# A nanobody against D,D-heptose 1,7-bisphosphate phosphatase

A surface that mixes hydrocarbon with polar groups poses a double problem: a binder must cover the greasy parts closely while compensating any polar group it deprives of water. This site on D,D-heptose 1,7-bisphosphate phosphatase from Verrucomicrobiota is such a surface, with a proline-rich loop beside helices bearing aliphatic, acidic and amide side chains.

Target sequence: MPDRKAVFFDRDGTLMEEEDHCDCPTRVRAIKGVKEGLKQLKDAGWAAIIITNQSGIGRGYFTMADFEAVNQELYRQIGGGIDGAYCCPDLPTNPTPRRKPGIGMIEEAVRDHGIDTRKSWFVGDKPIDIQCGQNAGCRTILVRTGYGAKGEASASPDFVVDDAAAAIQIILSHS

Starting nanobody (VHH): QVQLQESGGGLVQAGGSLRLSCAASGNISSIVGIGWYRQAPGKEREFVAAIYRPGTIMYADSVKGRFTISRDNAKNTVYLQMNSLKPEDTAVYYCASFLNGYWGQGTQVTVSS

Computed backbone of the complex, before any changes:
């Protein structure tokens, strides 16, 4: 039986500032406090997993190599602490179950890391992230960074907080 | 354990309709969502539609507007209403439970021109 607890994070607007189709490392700006928060999650036995829709790849705006370069710069800024990253390049008009709010990327993470989604949380800045977490049976937190403040009325998360650092503190105190 | 049983397949003329059923039994509380997939001979299995417990519905582009997924929680059954059927919809249709990986045995849909 998978029994590991995880925090699933959207990347853009949640772990780093939203940059609309971010395609290069020089645009990466990690959200304040995330580095320290991820260390606390790791010390408490949580996996930290990125779950991101990246339709810019499917649109031909940038490549998987560009995506990986952005991730590597993010990891440098947040001190590591990410156990896996899953990217869906699908266009919104031709989705697979991997594209949020589908849970295919979460299924991959569950298999790879032995995760129990009922012990896990999804943190994101868009209503689609909250829907994805709920579809997987996770508890959910909407952050107001990125698109979160605009989308707050359209989502029904378990918690709403200002940013991912605050989200991590909620998770640690409710565990 | 979860058991999934498809029914409702058959032979139908182009333009016709069929309704597939996916009846679930066993540990129902472990089901977070049900998806329909299909596989034509010589092709890879492809996604058709999904419904998740909170009510989220997804469709593949090729079936949007023609197929409708729904559920009856009292019967633990998910339906796929297939309208305006085309010969390219011919396939074995499978239902599957997300996360826990259970699959039905499949039901054949054949659309004749």
């Amino acid at each position: 039986m998978p029994d590991r607890k995880a925090v699933f994070f959207d990347r853009d607007g949640t772990l780093m500032e939203e940059e609309d189709h971010c395609d290069c490392p020089t645009r990466v700006r990690a959200i304040k406090g995330v580095k320290e928060g991820l260390k606390q999650l790791k010390d408490a036995g949580w996996a930290a997993i990125i779950i991101t829709n990246q339709s810019g790849i499917g649109r031909g705006y940038f490549t998987m190599a560009d995506f990986e370069a952005v991730n590597q710069e993010l990891y440098r800024q947040i001190g590591g602490g990410i156990d896996g990253a899953y990217c869906c390049p699908d266009l919104p008009t031709n989705p697979t179950p991997r594209r949020k709010p589908g849970i295919g990327m979460i299924e991959e993470a569950v298999r790879d890391h032995g995760i129990d989604t009922r012990k896990s949380w999804f943190v994101g800045d868009k209503p689609i992230d909250i829907q994805c977490g709920q579809n997987a049976g996770c508890r959910t937190i909407l952050v107001r960074t990125g698109y979160g403040a605009k989308g707050e009325a359209s989502a029904s998360p378990d918690f709403v907080v200002d940013d991912a650092a605050a989200a991590i503190q909620i998770i640690l105190s409710h565990s | 354990q979860v058991q999934l049983q498809e029914s409702g397949g058959g032979l139908v003329q182009a333009g016709g309709s069929l309704r597939l059923s996916c009846a679930a039994s066993g540990n129902i509380s472990s089901i977070v969502g049900i998806g329909w997939y299909r596989q034509a001979p010589g092709k890879e299995r492809e996604f058709v539609a999904a419904i998740y417990r909170p009510g989220t519905i997804m469709y593949a582009d090729s079936v949007k507007g023609r197929f409708t997924i729904s559920r009856d929680n009292a019967k633990n059954t998910v339906y796929l209403q297939m309208n305006s059927l085309k010969p390219e919809d011919t396939a074995v249709y499978y239902c599957a439970s997300f996360l826990n990986g259970y699959w039905g045995q499949g039901t054949q849909v054949t659309v004749s021109s």

All structures and binding effects here come from computation, and none from measurement. Residues are numbered sequentially along each chain, without an antibody numbering scheme. Each trial makes a substitution in the current lead, the best binder design up to that point.

## CDR2 and CDR3 against the helices

The Pro54Val variant is built from the starting design and is predicted to be the stronger binder. In CDR2, both proline and valine rest against target Gln134 and Asn135, so the contacts alone do not explain the gain. Release from the proline ring may let the loop settle more comfortably. The variant becomes the current lead.

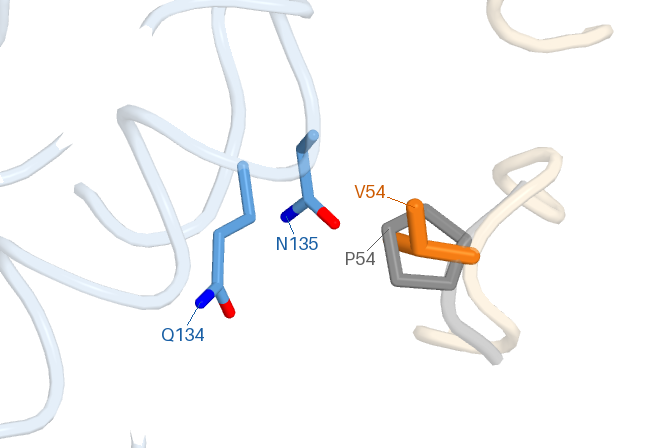
Pro54Val beside target Gln134 and Asn135, with the old side chain gray, the new one orange and the target's residues blue. Dashes in these pictures mark polar contacts in a single prediction; the text counts only contacts that most of the models share.

Leu99Trp gives a much worse predicted binder. The CDR3 leucine lies against target Ile103, Glu107 and Thr117, and its backbone hydrogen-bonds to that glutamate. Tryptophan keeps all of this and also reaches target Ile106, Val110 and Ala136, while binder Asp61 slips from target Asn94 to Thr93. The bulky indole may win its extra contacts by disturbing the wider fit.

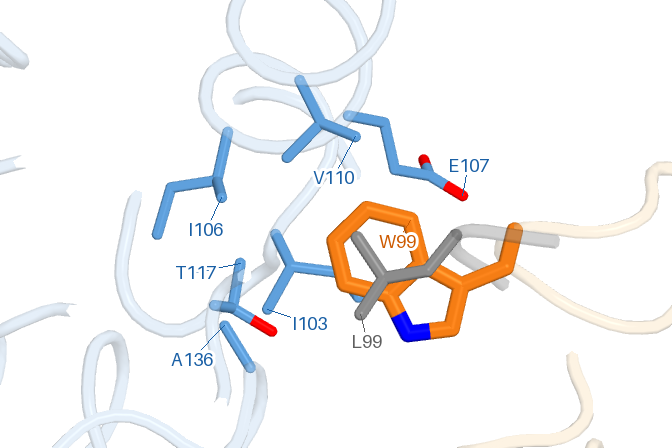
Leu99Trp among target Ile103, Ile106, Glu107, Val110, Thr117 and Ala136.

The Leu99His variant's modelled grip on the target is far looser than the current lead's. No reliable placement emerges for it, so its contacts cannot be compared with leucine's. A polar ring is plausibly a poor replacement for an aliphatic chain beside target Ile103.

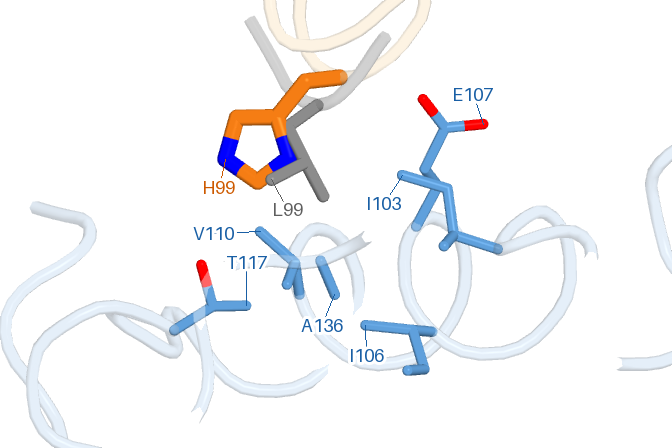
Leu99His with target residues including Ile103, Glu107 and Thr117.

## The CDR2 face

The Met58Tyr mutant frankly looks like a large step backward in predicted binding. Methionine touches Pro95 and Gly102 in the target loop. Tyrosine keeps the former but trades the latter for target Pro101, and binder Val54 loses touch with target Gln134. A rigid ring probably follows this loop less well than a slender, flexible chain.

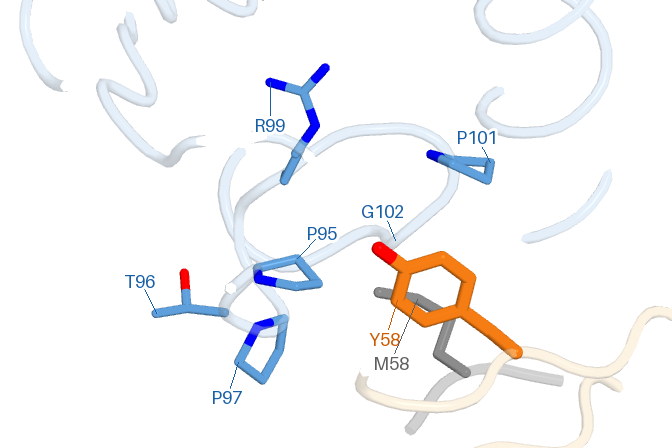
Met58Tyr beside target residues including Pro95, Pro97, Pro101 and Gly102.

Tyr52Leu is expected to render the binder less potent than the current lead. Tyrosine contacts target Ile103 and Asn135 and hydrogen-bonds to the backbone of that isoleucine. Leucine meets target Gly102 and Asn135, losing both links to Ile103, and neighboring CDR2 residues rearrange around the asparagine. The shorter side chain, which has no hydroxyl, seems unable to anchor the loop in the same way.

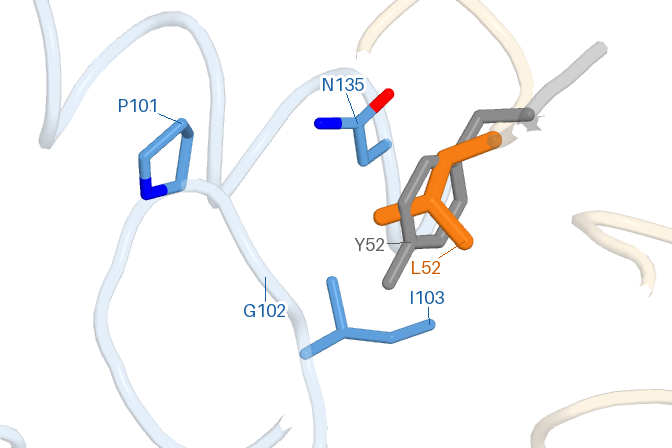
Tyr52Leu with target Pro101, Gly102, Ile103 and Asn135.

When Val54Thr is introduced, the computed complex is tighter. Threonine has nearly the shape of valine, with a hydroxyl in place of one methyl. It preserves the packing against target Gln134 and Asn135 and adds a hydrogen bond to the latter, while binder Thr56 gains contact with target Pro101. A polar partner supplied at no cost in shape is the likely benefit, and Thr54 is carried forward in the current lead.

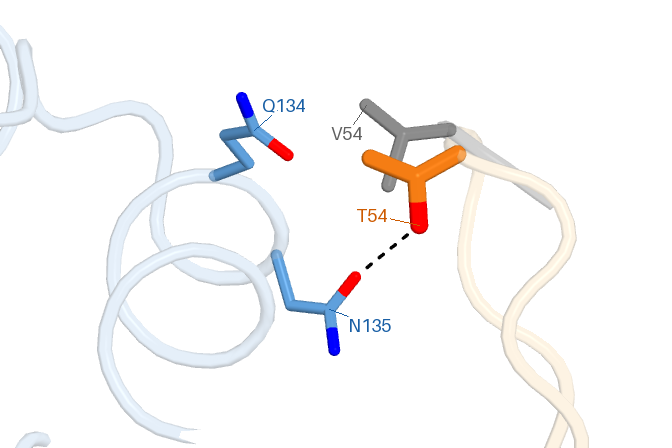
Val54Thr beside target Gln134 and Asn135.

## CDR3 and the margin of CDR2

Built from this new lead, the Phe98Asn variant is predicted to be by far the weaker binder. The CDR3 phenylalanine covers target Ile103 and Glu107. Asparagine hydrogen-bonds to the glutamate but gives up that packing. Binder Tyr37 and Thr56 also part from target Pro97 and Pro101, respectively. The new bond apparently cannot repay the lost nonpolar surface.

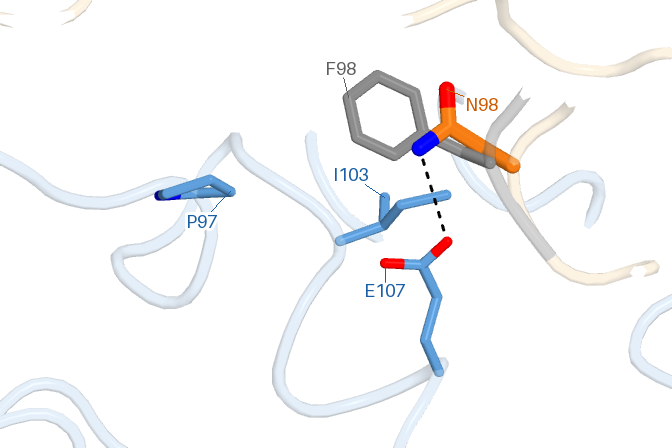
Phe98Asn with target Pro97, Ile103 and Glu107.

Tyr59Lys brings essentially no change in predicted binding. Either side chain only grazes target Pro95, which may be why exchanging a ring for a charged chain matters so little. The current lead keeps its tyrosine.

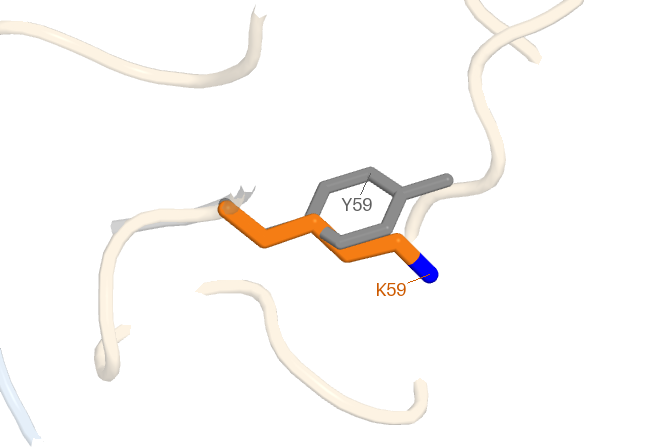
Tyr59Lys, with no target residue near enough to be drawn.

The Phe98Leu variant's hold on the target is modelled as looser than before. Leucine merely brushes target Ile103 and Glu107, and binder Tyr37 and Thr56 again lose their contacts with the target prolines. Hydrophobicity alone seems insufficient here without the reach and flat face of the phenyl ring.

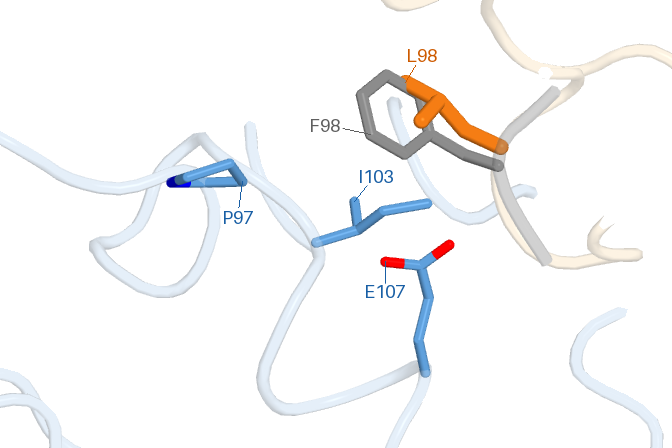
Phe98Leu with target Pro97, Ile103 and Glu107.

In the predictions, the Leu99Val mutant looks like a serious setback. Valine touches target Glu107, Val110 and Thr117, but lacks leucine's contact with Ile103 and its backbone hydrogen bond to Glu107. Other contacts shift too, with binder Val32 meeting target Ala136 and binder Tyr37 leaving target Pro97. A short chain that branches next to the backbone may seat CDR3 differently.

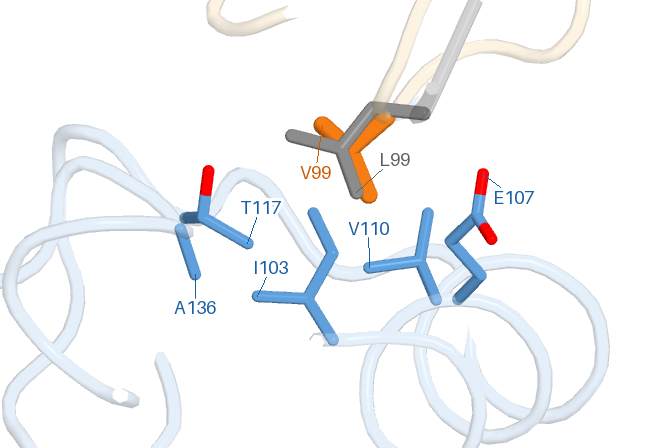
Leu99Val among target Ile103, Glu107, Val110, Thr117 and Ala136.

## Around target Asn135

Thr54Ser is predicted to leave the binder less potent than the current lead. Serine retains the hydrogen bond to target Asn135 but no longer packs against that residue or Gln134. Together with the valine result, this suggests that threonine's methyl and hydroxyl both contribute.

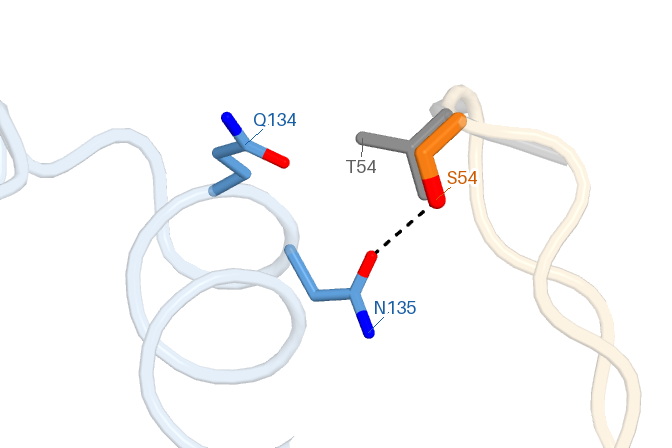
Thr54Ser beside target Gln134 and Asn135.

With Thr56Asn in place, the modelled complex is much weaker. Like threonine, asparagine touches and hydrogen-bonds to target Asn135. However, it loses target Pro101, and binder Met58 comes away from target Gly102. Threonine's compact branch probably lets it serve the polar helix residue and the nonpolar loop residue at once.

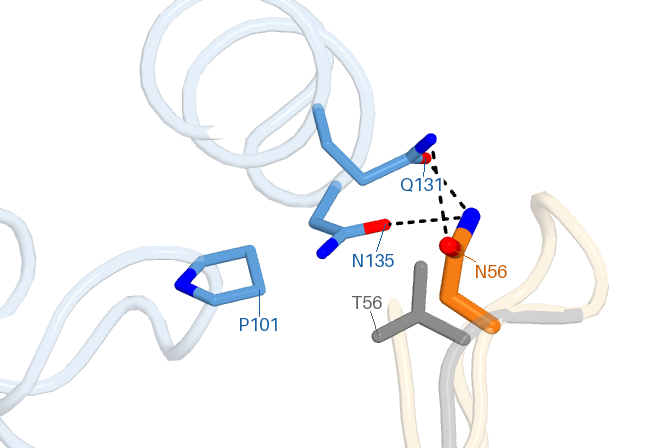
Thr56Asn with target Pro101, Gln131 and Asn135.

The Val32Thr variant, made from the current lead, is computed to be the weaker binder. Both versions of this CDR1 residue make only glancing contact with target Ile103 and Asn135, so the contacts leave the loss unexplained. The same exchange helps at binder position 54, but there the hydroxyl finds a hydrogen-bond partner on the target.

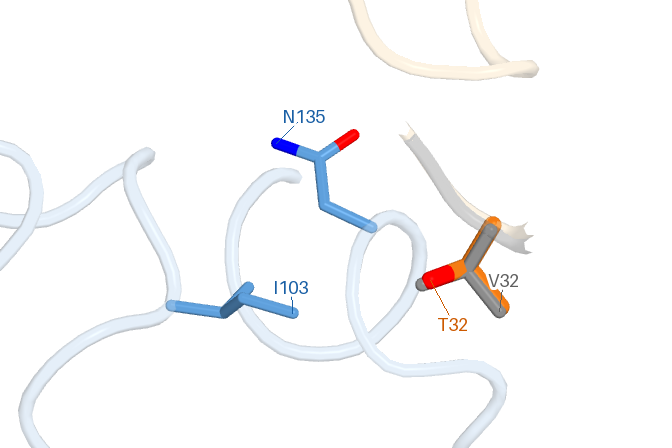
Val32Thr near target Ile103 and Asn135.

## Around target Ile103 and Pro95

Leu99Met makes no appreciable difference to predicted binding. Methionine preserves the backbone hydrogen bond to target Glu107, while its packing moves from target Ile103, Glu107 and Thr117 to Val110 and Ala136. A pliable, nonpolar chain of moderate size thus appears to matter more than any particular packing partner. Leucine stays in the current lead.

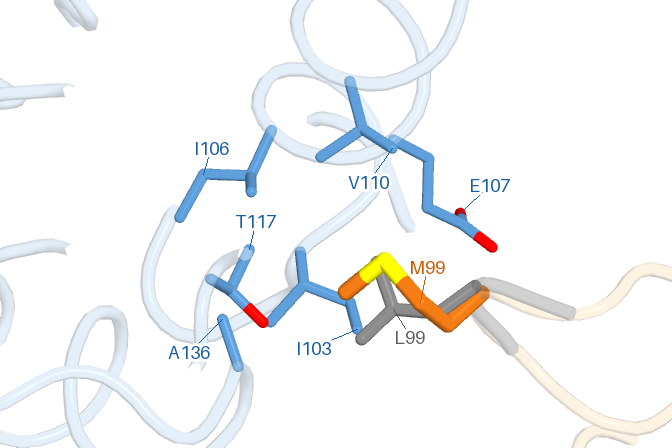
Leu99Met among target Ile103, Ile106, Glu107, Val110, Thr117 and Ala136.

The Tyr59Gln variant's expected grip is about as tight as before. Glutamine, like tyrosine, scarcely reaches target Pro95, consistent with a side chain that contributes little to the interface. The substitution is not carried forward.

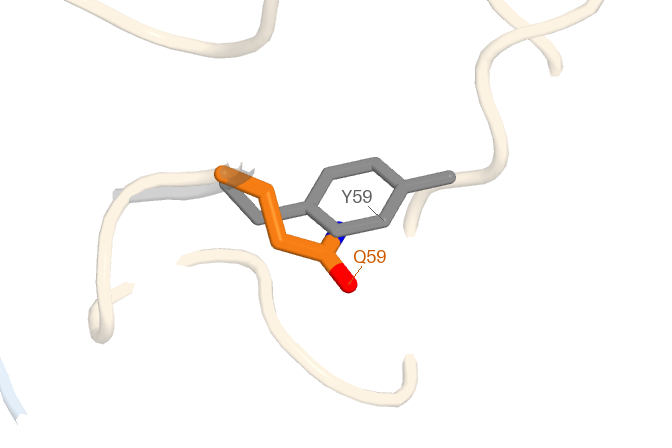
Tyr59Gln, with no target residue close enough to appear.

The Tyr52His mutant looks like a major step backward in computed binding. Tyrosine in the current lead nestles against target Gly102, Ile103 and Asn135 and bonds to the Ile103 backbone. The variant yields no trustworthy bound structure, so any explanation is tentative, but histidine's smaller ring may be unable to span the same distance.

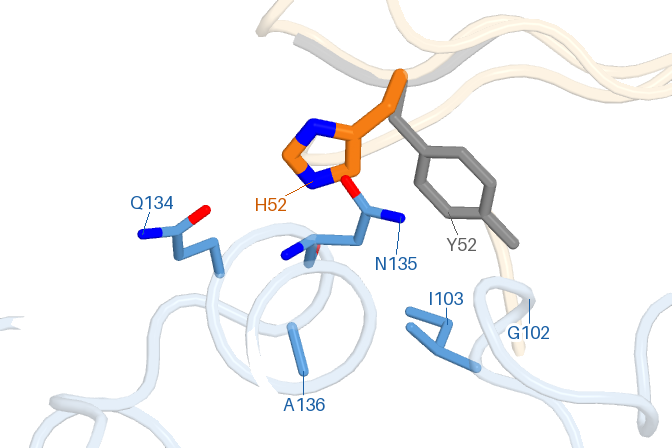
Tyr52His, laid onto the earlier design's pose, with target Gly102, Ile103, Gln134, Asn135 and Ala136.

Phe98Trp is expected to make the binder far less potent than the current lead. Tryptophan retains target Ile103 and Glu107 and adds Pro97, but binder Thr56 loses target Pro101 and binder Leu99 loses target Thr117. The larger ring may wedge other parts of the interface apart. Since smaller replacements also fare worse, the position seems closely matched to phenylalanine.

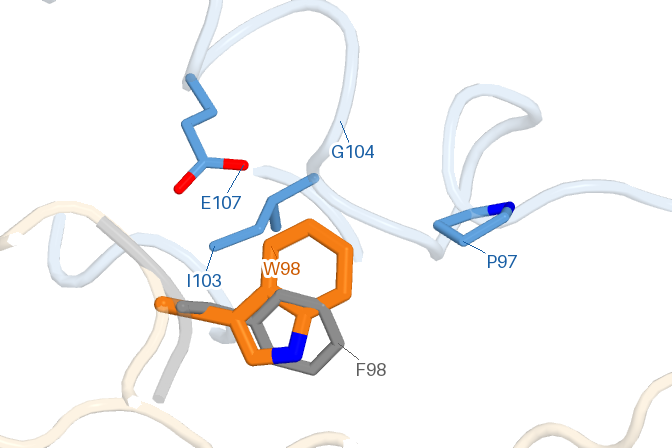
Phe98Trp with target Pro97, Ile103, Gly104 and Glu107.

## The interface as a whole

The best design differs from the start only by Pro54Thr, reached by way of valine. It is predicted to bind far better than the starting nanobody, and its interface is modelled with confidence.

Final sequence: QVQLQESGGGLVQAGGSLRLSCAASGNISSIVGIGWYRQAPGKEREFVAAIYRTGTIMYADSVKGRFTISRDNAKNTVYLQMNSLKPEDTAVYYCASFLNGYWGQGTQVTVSS

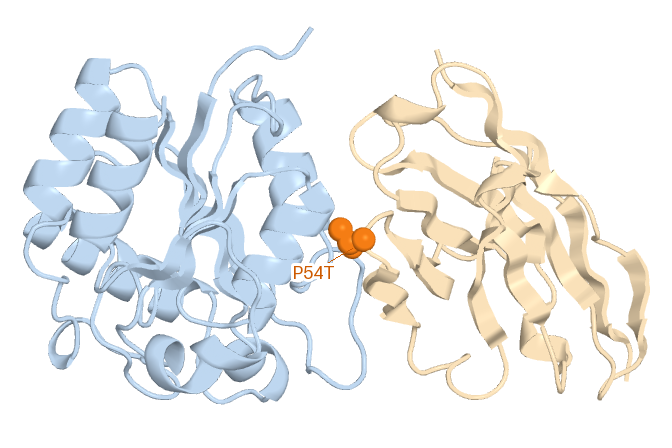
The whole final complex, with the target pale blue, the binder pale orange and the Pro54Thr side chain as orange spheres.

The predictions favor a CDR2 that combines hydrogen bonding with close packing. Binder Thr54 and Thr56 each bond to target Asn135 while leaning on Gln134 and Pro101, respectively. Binder Tyr52 reaches the backbone of target Ile103, and the flexible binder Met58 lies along target Pro95 and Gly102. In the binder's framework, Tyr37 and Phe47 meet target Pro97 and Asp61 engages target Asn94, although no trial tests these positions.

In CDR3, the predictions favor phenylalanine at position 98, over target Ile103 and Glu107, and leucine or methionine at position 99, with the backbone bond to target Glu107 intact. Binder position 32 does better with valine than threonine, while position 59 tolerates lysine or glutamine. The changes to avoid are bulkier rings at binder positions 58, 98 and 99, shorter side chains at 52, 98 and 99, histidine at 99, and polar replacements at 54 and 56 that keep a hydrogen bond but surrender the packing around it.